# Editing a minibinder against acylphosphatase

Our target was acylphosphatase from a Pseudonocardiales bacterium.

Target sequence: MGEHARLSAWVDGRVQGVGYRYWIRSRARDLGLRGSATNLPDGRVVVVVQGPRDACQSLLEAMDGDDAPGWVGRLVHTWGELAPEPDGFRVG

Starting binder: DIDDFLRSLQKEFSKLIDLESEEAAKVILNILLELLKISSDYEDFVQFIMFKMAKKGIKRLVDIVENNGFDKNPVMKKQVEQYKKDLKAMQ

Co-folded model of the target and the binder:
């Protein structure tokens, strides 16, 4: 089905308390991605997804796109090695 | 499917939010309260919808929530307190 990848992203800005994790979960589901979105104590959200590389890239672009809730100020991402991921998408 | 349910609800709420009506806002807020009674898993969805409502007017939303007692719910109270900080920062 194409090359699979694992994407980790740290999103800074007004991204907690605005439904950002729900919105990411909804987009990840549409893209067929597994993973999670977690609020960090410092106000950031960390997003980890795994699946087809083009789907991961599409989610990355959506994370700071115009349709995302809140305001993204800074986003840092990295591509990593595949790892076991439970089915579905978790919000923490 | 919970995700399908929430997506459908989001679409209906978006139509109501676009009306920019206090009565429509109260309908939404009452439904959000019922969701929070069912599970804390709905908190992010509630935050998402309230954020969309706030984009139509922060002060109007704060007034509706406080004047009708929706802020007795801790999730909604926290949201309104953040919106009040936002309003002060704009001054």
């Amino acid at each position: 089905m194409g090359e699979h990848a694992r994407l980790s992203a740290w999103v800074d800005g007004r991204v907690q308390g605005v439904g950002y994790r729900y919105w990411i979960r909804s987009r990840a589901r549409d893209l067929g991605l597994r993973g999670s979105a977690t609020n960090l104590p410092d106000g950031r959200v960390v997003v980890v997804v795994q699946g087809p590389r083009d789907a991961c890239q599409s989610l990355l672009e959506a994370m700071d796109g115009d349709d995302a809730p809140g305001w993204v100020g800074r986003l840092v991402h990295t591509w990593g090695e595949l790892a076991p991921e439970p089915d579905g998408f978790r919000v923490g | 499917d919970i995700d399908d349910f929430l997506r459908s609800l989001q679409k209906e709420f978006s139509k109501l939010i676009d009306l920019e009506s206090e009565e429509a806002a109260k309908v939404i807020l009452n439904i959000l309260l019922e969701l929070l009674k069912i599970s804390s898993d709905y908190e992010d969805f509630v935050q998402f919808i309230m954020f969309k409502m706030a984009k139509k007017g922060i002060k109007r939303l704060v007034d509706i929530v406080e004047n009708n007692g929706f802020d007795k719910n801790p999730v909604m109270k926290k949201q309104v307190e953040q919106y009040k900080k936002d309003l002060k920062a704009m001054q």

Every structure and every change in binding described here came from a computational prediction, not from an experiment.

## The aromatic center and its charged neighbors

We began with two binder edits, Phe45→Met + Tyr83→Ala. Phe45 rested against target Tyr22, while Tyr83 only grazed target Arg14. The pair was predicted to impair binding severely, and no reliable pose emerged. Losing a ring-to-ring contact may have mattered, but we could not separate the edits.

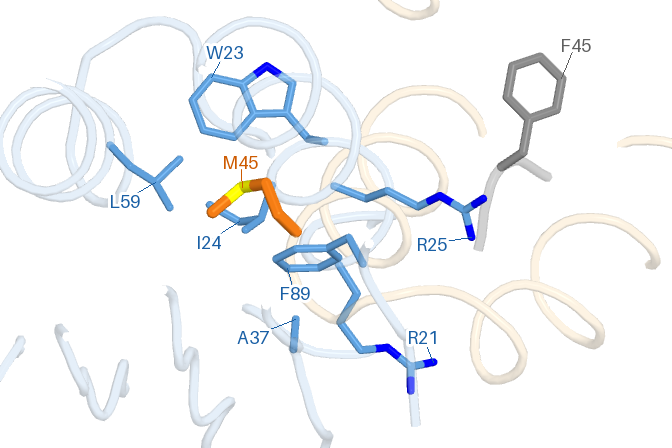
Phe45→Met laid onto the parent's pose near target Arg21, Trp23 and Arg25, with the old side chain gray, the new one orange and target residues blue. Each close-up shows one of several predicted models, with close polar atoms joined by dashes; the text goes by what most predictions agree on, which may be fewer bonds.

Next came Asp3→Asn + Asp44→Glu + Phe51→Lys. The aspartates formed salt bridges with target Arg25 and Arg21, respectively, and Phe51 covered target Val18, Pro69 and Gly70. Predicted binding was greatly impaired, with no convincing placement of the binder. Removing an acid and putting lysine on a nonpolar patch were both plausible liabilities.

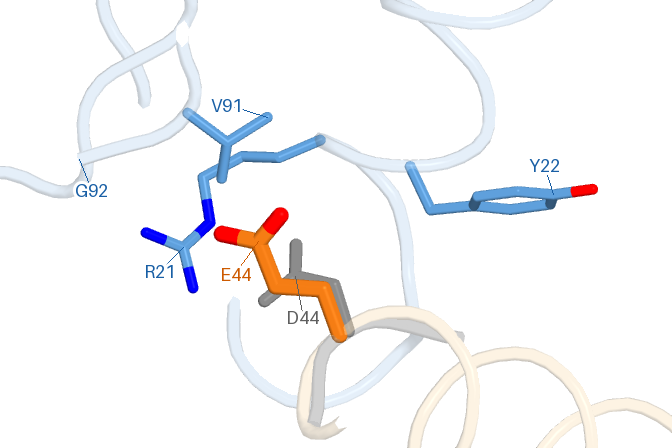
Asp44→Glu laid onto the parent's pose, beside target Arg21, Tyr22 and Val91.

What about Phe45→Tyr + Phe51→Tyr? This added a hydroxyl to each of the rings touching target Tyr22 and the target's Val18 patch. It was predicted to impair binding sharply, and the pose became uncertain. Perhaps one or both sites could not accommodate a polar group.

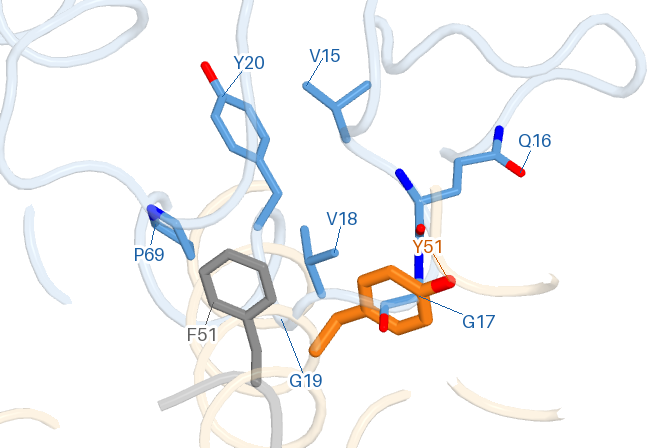
Phe51→Tyr laid onto the parent's pose, near target Val18 and Pro69.

Asp44→Gln + Tyr83→Glu changed an acid lying against target Arg21 and Tyr22, and the ring skimming target Arg14. This variant was predicted to impair binding. The binder sat differently, with Gln44 against target Arg14 and Glu83 lacking a steady partner, so the new acid apparently did not substitute for the old one.

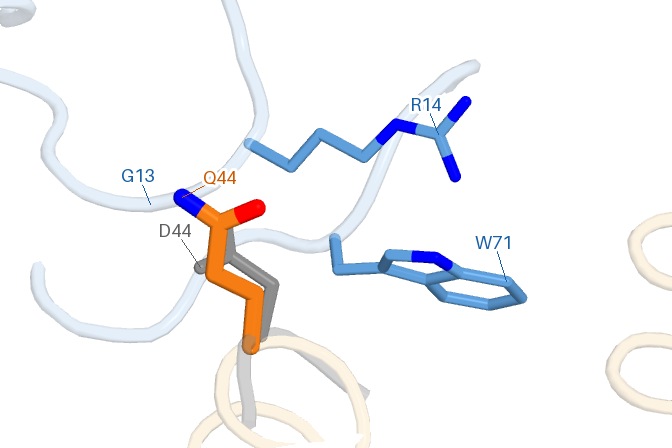
Asp44→Gln with the old binder laid onto the new pose, near target Arg14 and Trp71.

In Asp44→Leu + Asp86→Gly, the original acids paired with target Arg21 and Arg14, respectively. A large impairment of binding was predicted, without a dependable pose. Losing two charge pairs was a likely cause, though glycine could also have loosened the binder's fifth helix.

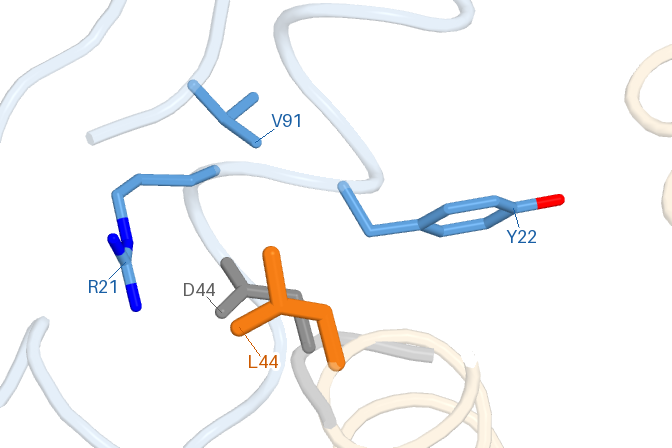
Asp44→Leu beside target Arg21, Tyr22 and Val91.

## The first helix and the polar rim

Asp3→Ala + Gln82→Phe altered both ends of the binder. Asp3 bridged to target Arg25 and leaned on target Arg29, while Gln82 brushed target Arg14. These edits were predicted to impair binding heavily, leaving no trustworthy pose. Suspicion fell on the missing acid, although the bulky new ring may have contributed.

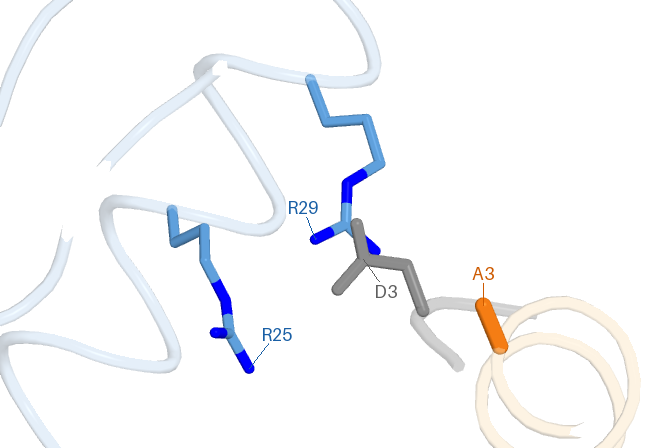
Asp3→Ala beside target Arg25 and Arg29.

Then came Arg7→Gln + Gln47→Glu + Leu61→Ala. Arg7 hydrogen-bonded to target Ser26 and paired with target Asp30, but also lay near target Arg27 and Arg29. Gln47 touched target Gly17 and Val18, and Leu61 had no lasting target contact. The combination was predicted to improve binding, and it replaced the starting binder as the parent sequence.

Gln7 hydrogen-bonded to target Asp30 and to both the side chain and backbone of target Ser26. Glu47 took over the salt bridge to target Arg21 from binder Asp44, which gained contact with target Val91. Removing a positive charge and adding a negative one probably suited this arginine-rich face, though no single edit could claim the gain.

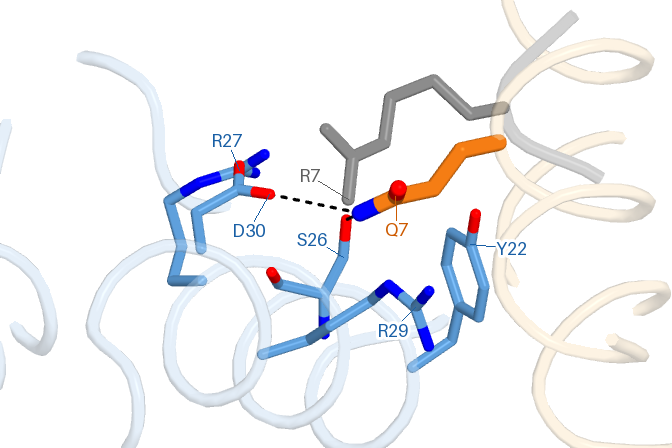
Arg7→Gln among target Ser26, Arg27, Arg29 and Asp30.

## Along the third helix

On that parent sequence, Asp41→Ser + Phe51→Thr replaced an acid just reaching target Arg25 and the ring over target Val18, Pro69 and Gly70. The prediction was strongly impaired binding. Ser41 had no steady partner. Thr51 still touched target Val18 and Pro69, even hydrogen-bonding to the former's backbone, and binder Asp44 and Lys55 gained polar contacts. Those additions apparently could not repay the loss of a broad ring, a negative charge, or both.

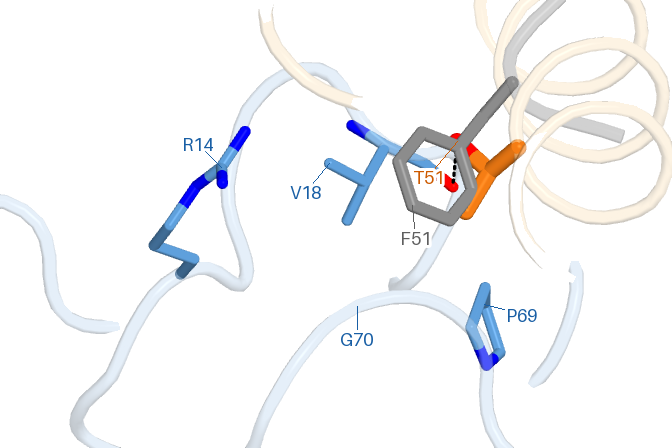
Phe51→Thr beside target Val18, Pro69 and Gly70.

Phe45→Trp + Asp86→Tyr enlarged the ring on target Tyr22 and replaced the acid paired with target Arg14. It was predicted to impair binding substantially. Trp45 kept its partner, and Tyr86 lay against target Arg14 and Trp71 without a salt bridge. Meanwhile, binder Leu6 lost target Tyr22 and binder Gln7 lost hydrogen bonds, suggesting that the added bulk had unsettled the first helix.

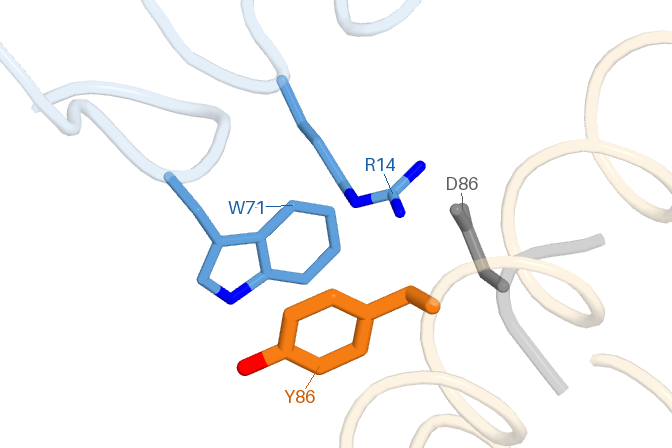
Asp86→Tyr beside target Arg14 and Trp71.

## At and beyond the interface edge

With Phe13→Leu + Asp41→Glu, we moved outward: Phe13 made no consistent target contact, and Asp41 scarcely reached target Arg25. Predicted binding improved, and both edits entered the parent sequence. Leu13 and Glu41 engaged the target no more than their predecessors, while binder Phe51 lost target Pro69. The contacts did not explain the gain.

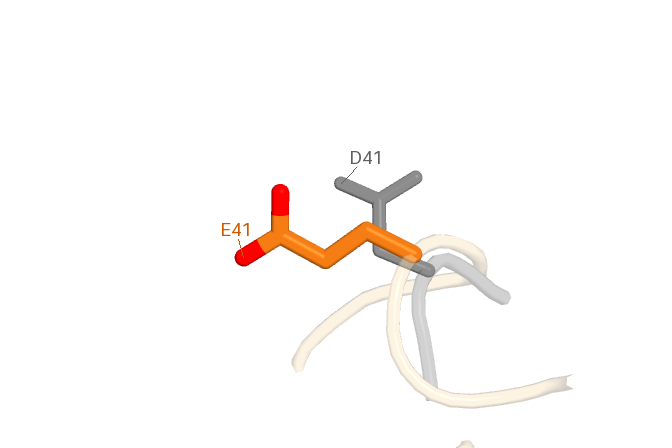
Asp41→Glu, with no target residue close enough to draw.

Gly57→Asn + Val75→Phe changed a loop residue and a fifth-helix residue, neither in steady contact with the target. This pair was predicted to improve binding and was carried forward. Neither new side chain found a target partner, and binder Phe51 lost target Gly70. An effect on the binder's own fold was conceivable, but the interface offered no explanation.

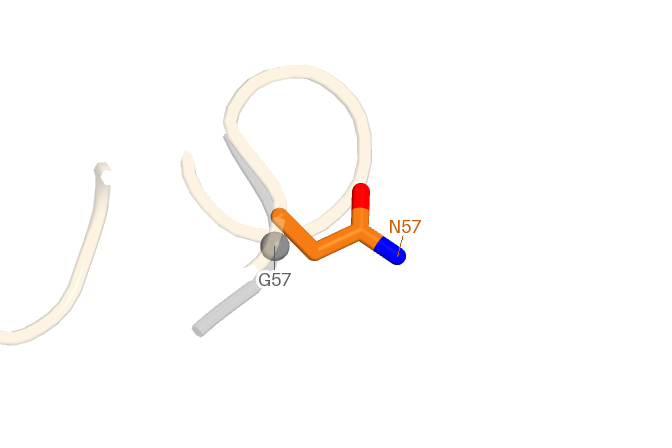
Gly57→Asn, with no target residue within drawing distance.

Asp4→Ile + Gln82→Asp removed an acid paired with target Arg29 and replaced a glutamine that by now rested on target Arg14. Predicted binding was essentially unchanged, so the parent sequence stayed. Ile4 lay along target Arg29, while Asp82 hardly touched target Arg14. Either that salt bridge was dispensable or the edits offset each other.

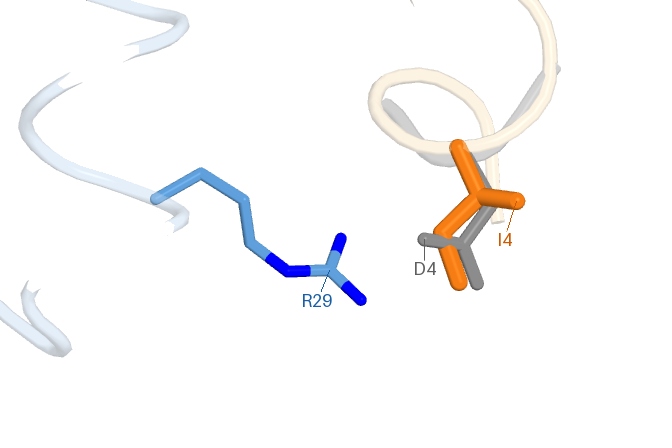
Asp4→Ile beside target Arg29.

## Across the target's arginines and Tyr22

Next was Asp3→Glu + Asp44→Asn + Gln82→Leu. Both aspartates now paired with target Arg25, Asp44 also touched target Tyr22 and Val91, and Gln82 met target Arg14. The trio was predicted to impair binding greatly. Glu3 preserved its salt bridge, but Asn44 exchanged its contacts for a hydrogen bond to target Arg21, and Leu82 made only glancing contact. Binder Gln7 also lost its bond to the target backbone. Losing Asp44 was a plausible cause, though never tested alone.

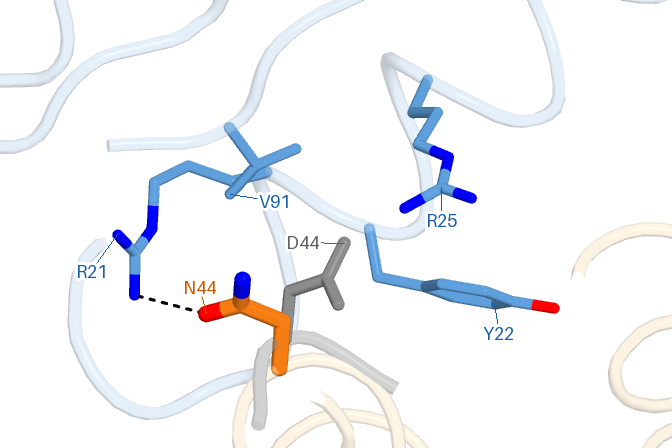
Asp44→Asn among target Arg21, Tyr22, Arg25 and Val91.

Phe45→Met + Phe51→Leu put nonaromatic hydrophobic side chains in place of the rings on target Tyr22 and Val18. Modelled binding was severely impaired, and no credible pose remained. Greasiness alone seemed insufficient; at least one site probably needed the flat shape of phenylalanine.

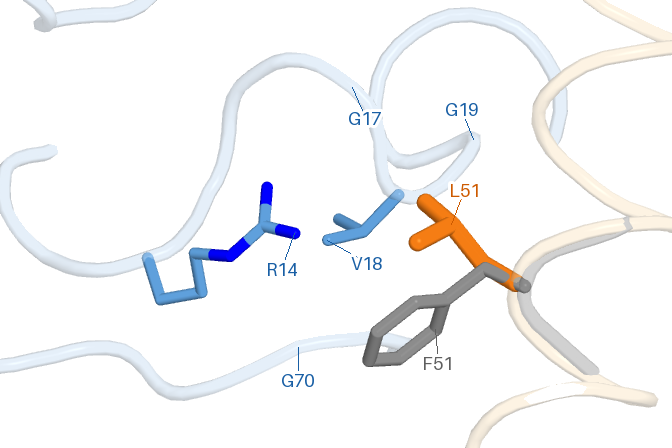
Phe51→Leu laid onto the parent's pose, near target Val18 and Gly70.

Gln79→His + Gln82→Arg + Asp86→Leu reworked the fifth helix. Gln79 lightly touched target Gly17, while Gln82 rested on target Arg14 and Asp86 paired with its charge. These edits were predicted to impair binding sharply, and the binder could not be placed reliably. Removing an acid while adding arginine may have turned attraction into repulsion.

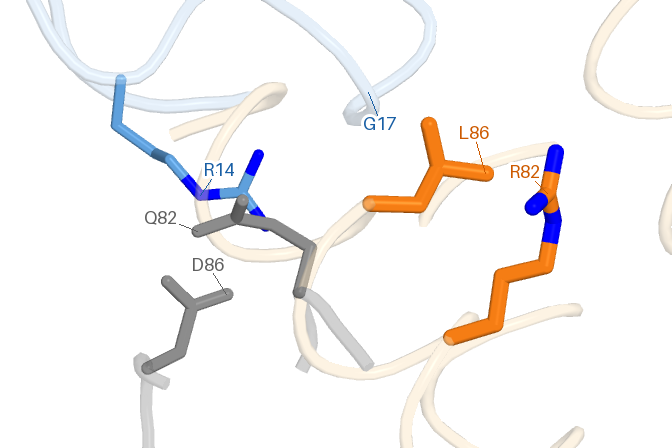
Asp86→Leu + Gln82→Arg laid onto the parent's pose, near target Arg14 and Gly17.

And Gln7→Lys + Phe48→Tyr + Glu81→Lys? Gln7 hydrogen-bonded to target Ser26 and Asp30, Phe48 nestled among target Gly19, Tyr22, Trp23 and Pro69, and Glu81 had no regular target partner. Binding was predicted to stay about level, and the edits were not kept. Tyr48 retained the same neighbors. Lys7 paired with target Asp30 but approached target Arg27, so attraction and repulsion may have balanced.

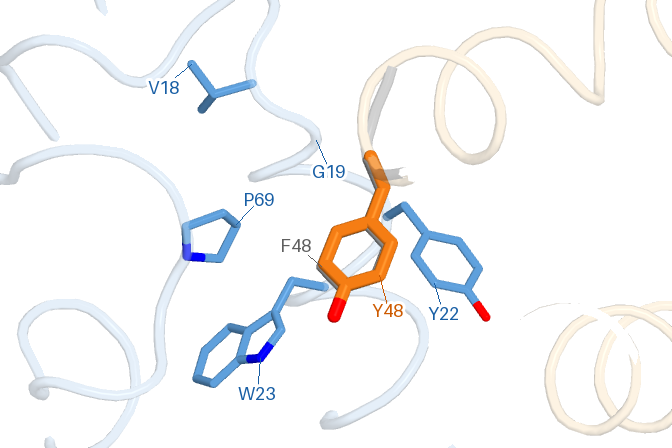
Phe48→Tyr among target Gly19, Tyr22, Trp23 and Pro69.

## The whole interface

The best design carried Arg7→Gln + Phe13→Leu + Asp41→Glu + Gln47→Glu + Gly57→Asn + Leu61→Ala + Val75→Phe. Together, these edits were predicted to improve binding greatly over the start, with a confidently modelled interface.

Final binder: DIDDFLQSLQKELSKLIDLESEEAAKVILNILLELLKISSEYEDFVEFIMFKMAKKNIKRAVDIVENNGFDKNPFMKKQVEQYKKDLKAMQ

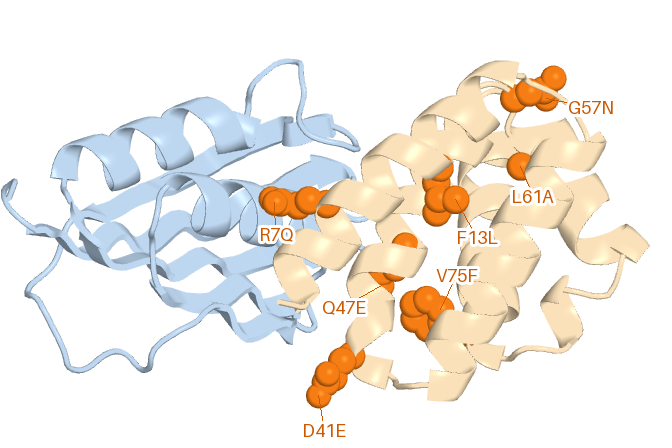
The final complex, with the target pale blue, the binder pale orange and side chains that differ from the start as orange spheres.

So what did this target want? The predictions favored an aromatic center: binder Phe45 against target Tyr22, Phe48 among target Gly19, Tyr22, Trp23 and Pro69, and Phe51 on target Val18. Position 48 appeared to accept tyrosine, but every variant replacing Phe45 or Phe51 fared much worse, always with more than one edit present.

Around that center, the predictions favored binder acids facing target arginines: Asp3 and Asp44 with Arg25, Glu47 with Arg21, and Asp86 with Arg14. Binder Asp1 and Asp4 paired with target Arg29, though Asp4 seemed replaceable. Neutral amides supplied hydrogen bonds, from binder Gln7 to target Ser26 and Asp30, and from binder Gln10 to target Tyr22.

The changes to avoid, by these predictions, were shrinking, enlarging or adding polarity to the rings at binder positions 45 and 51, stripping the acids from positions 3, 44 and 86, and probably placing positive charge beside target Arg14.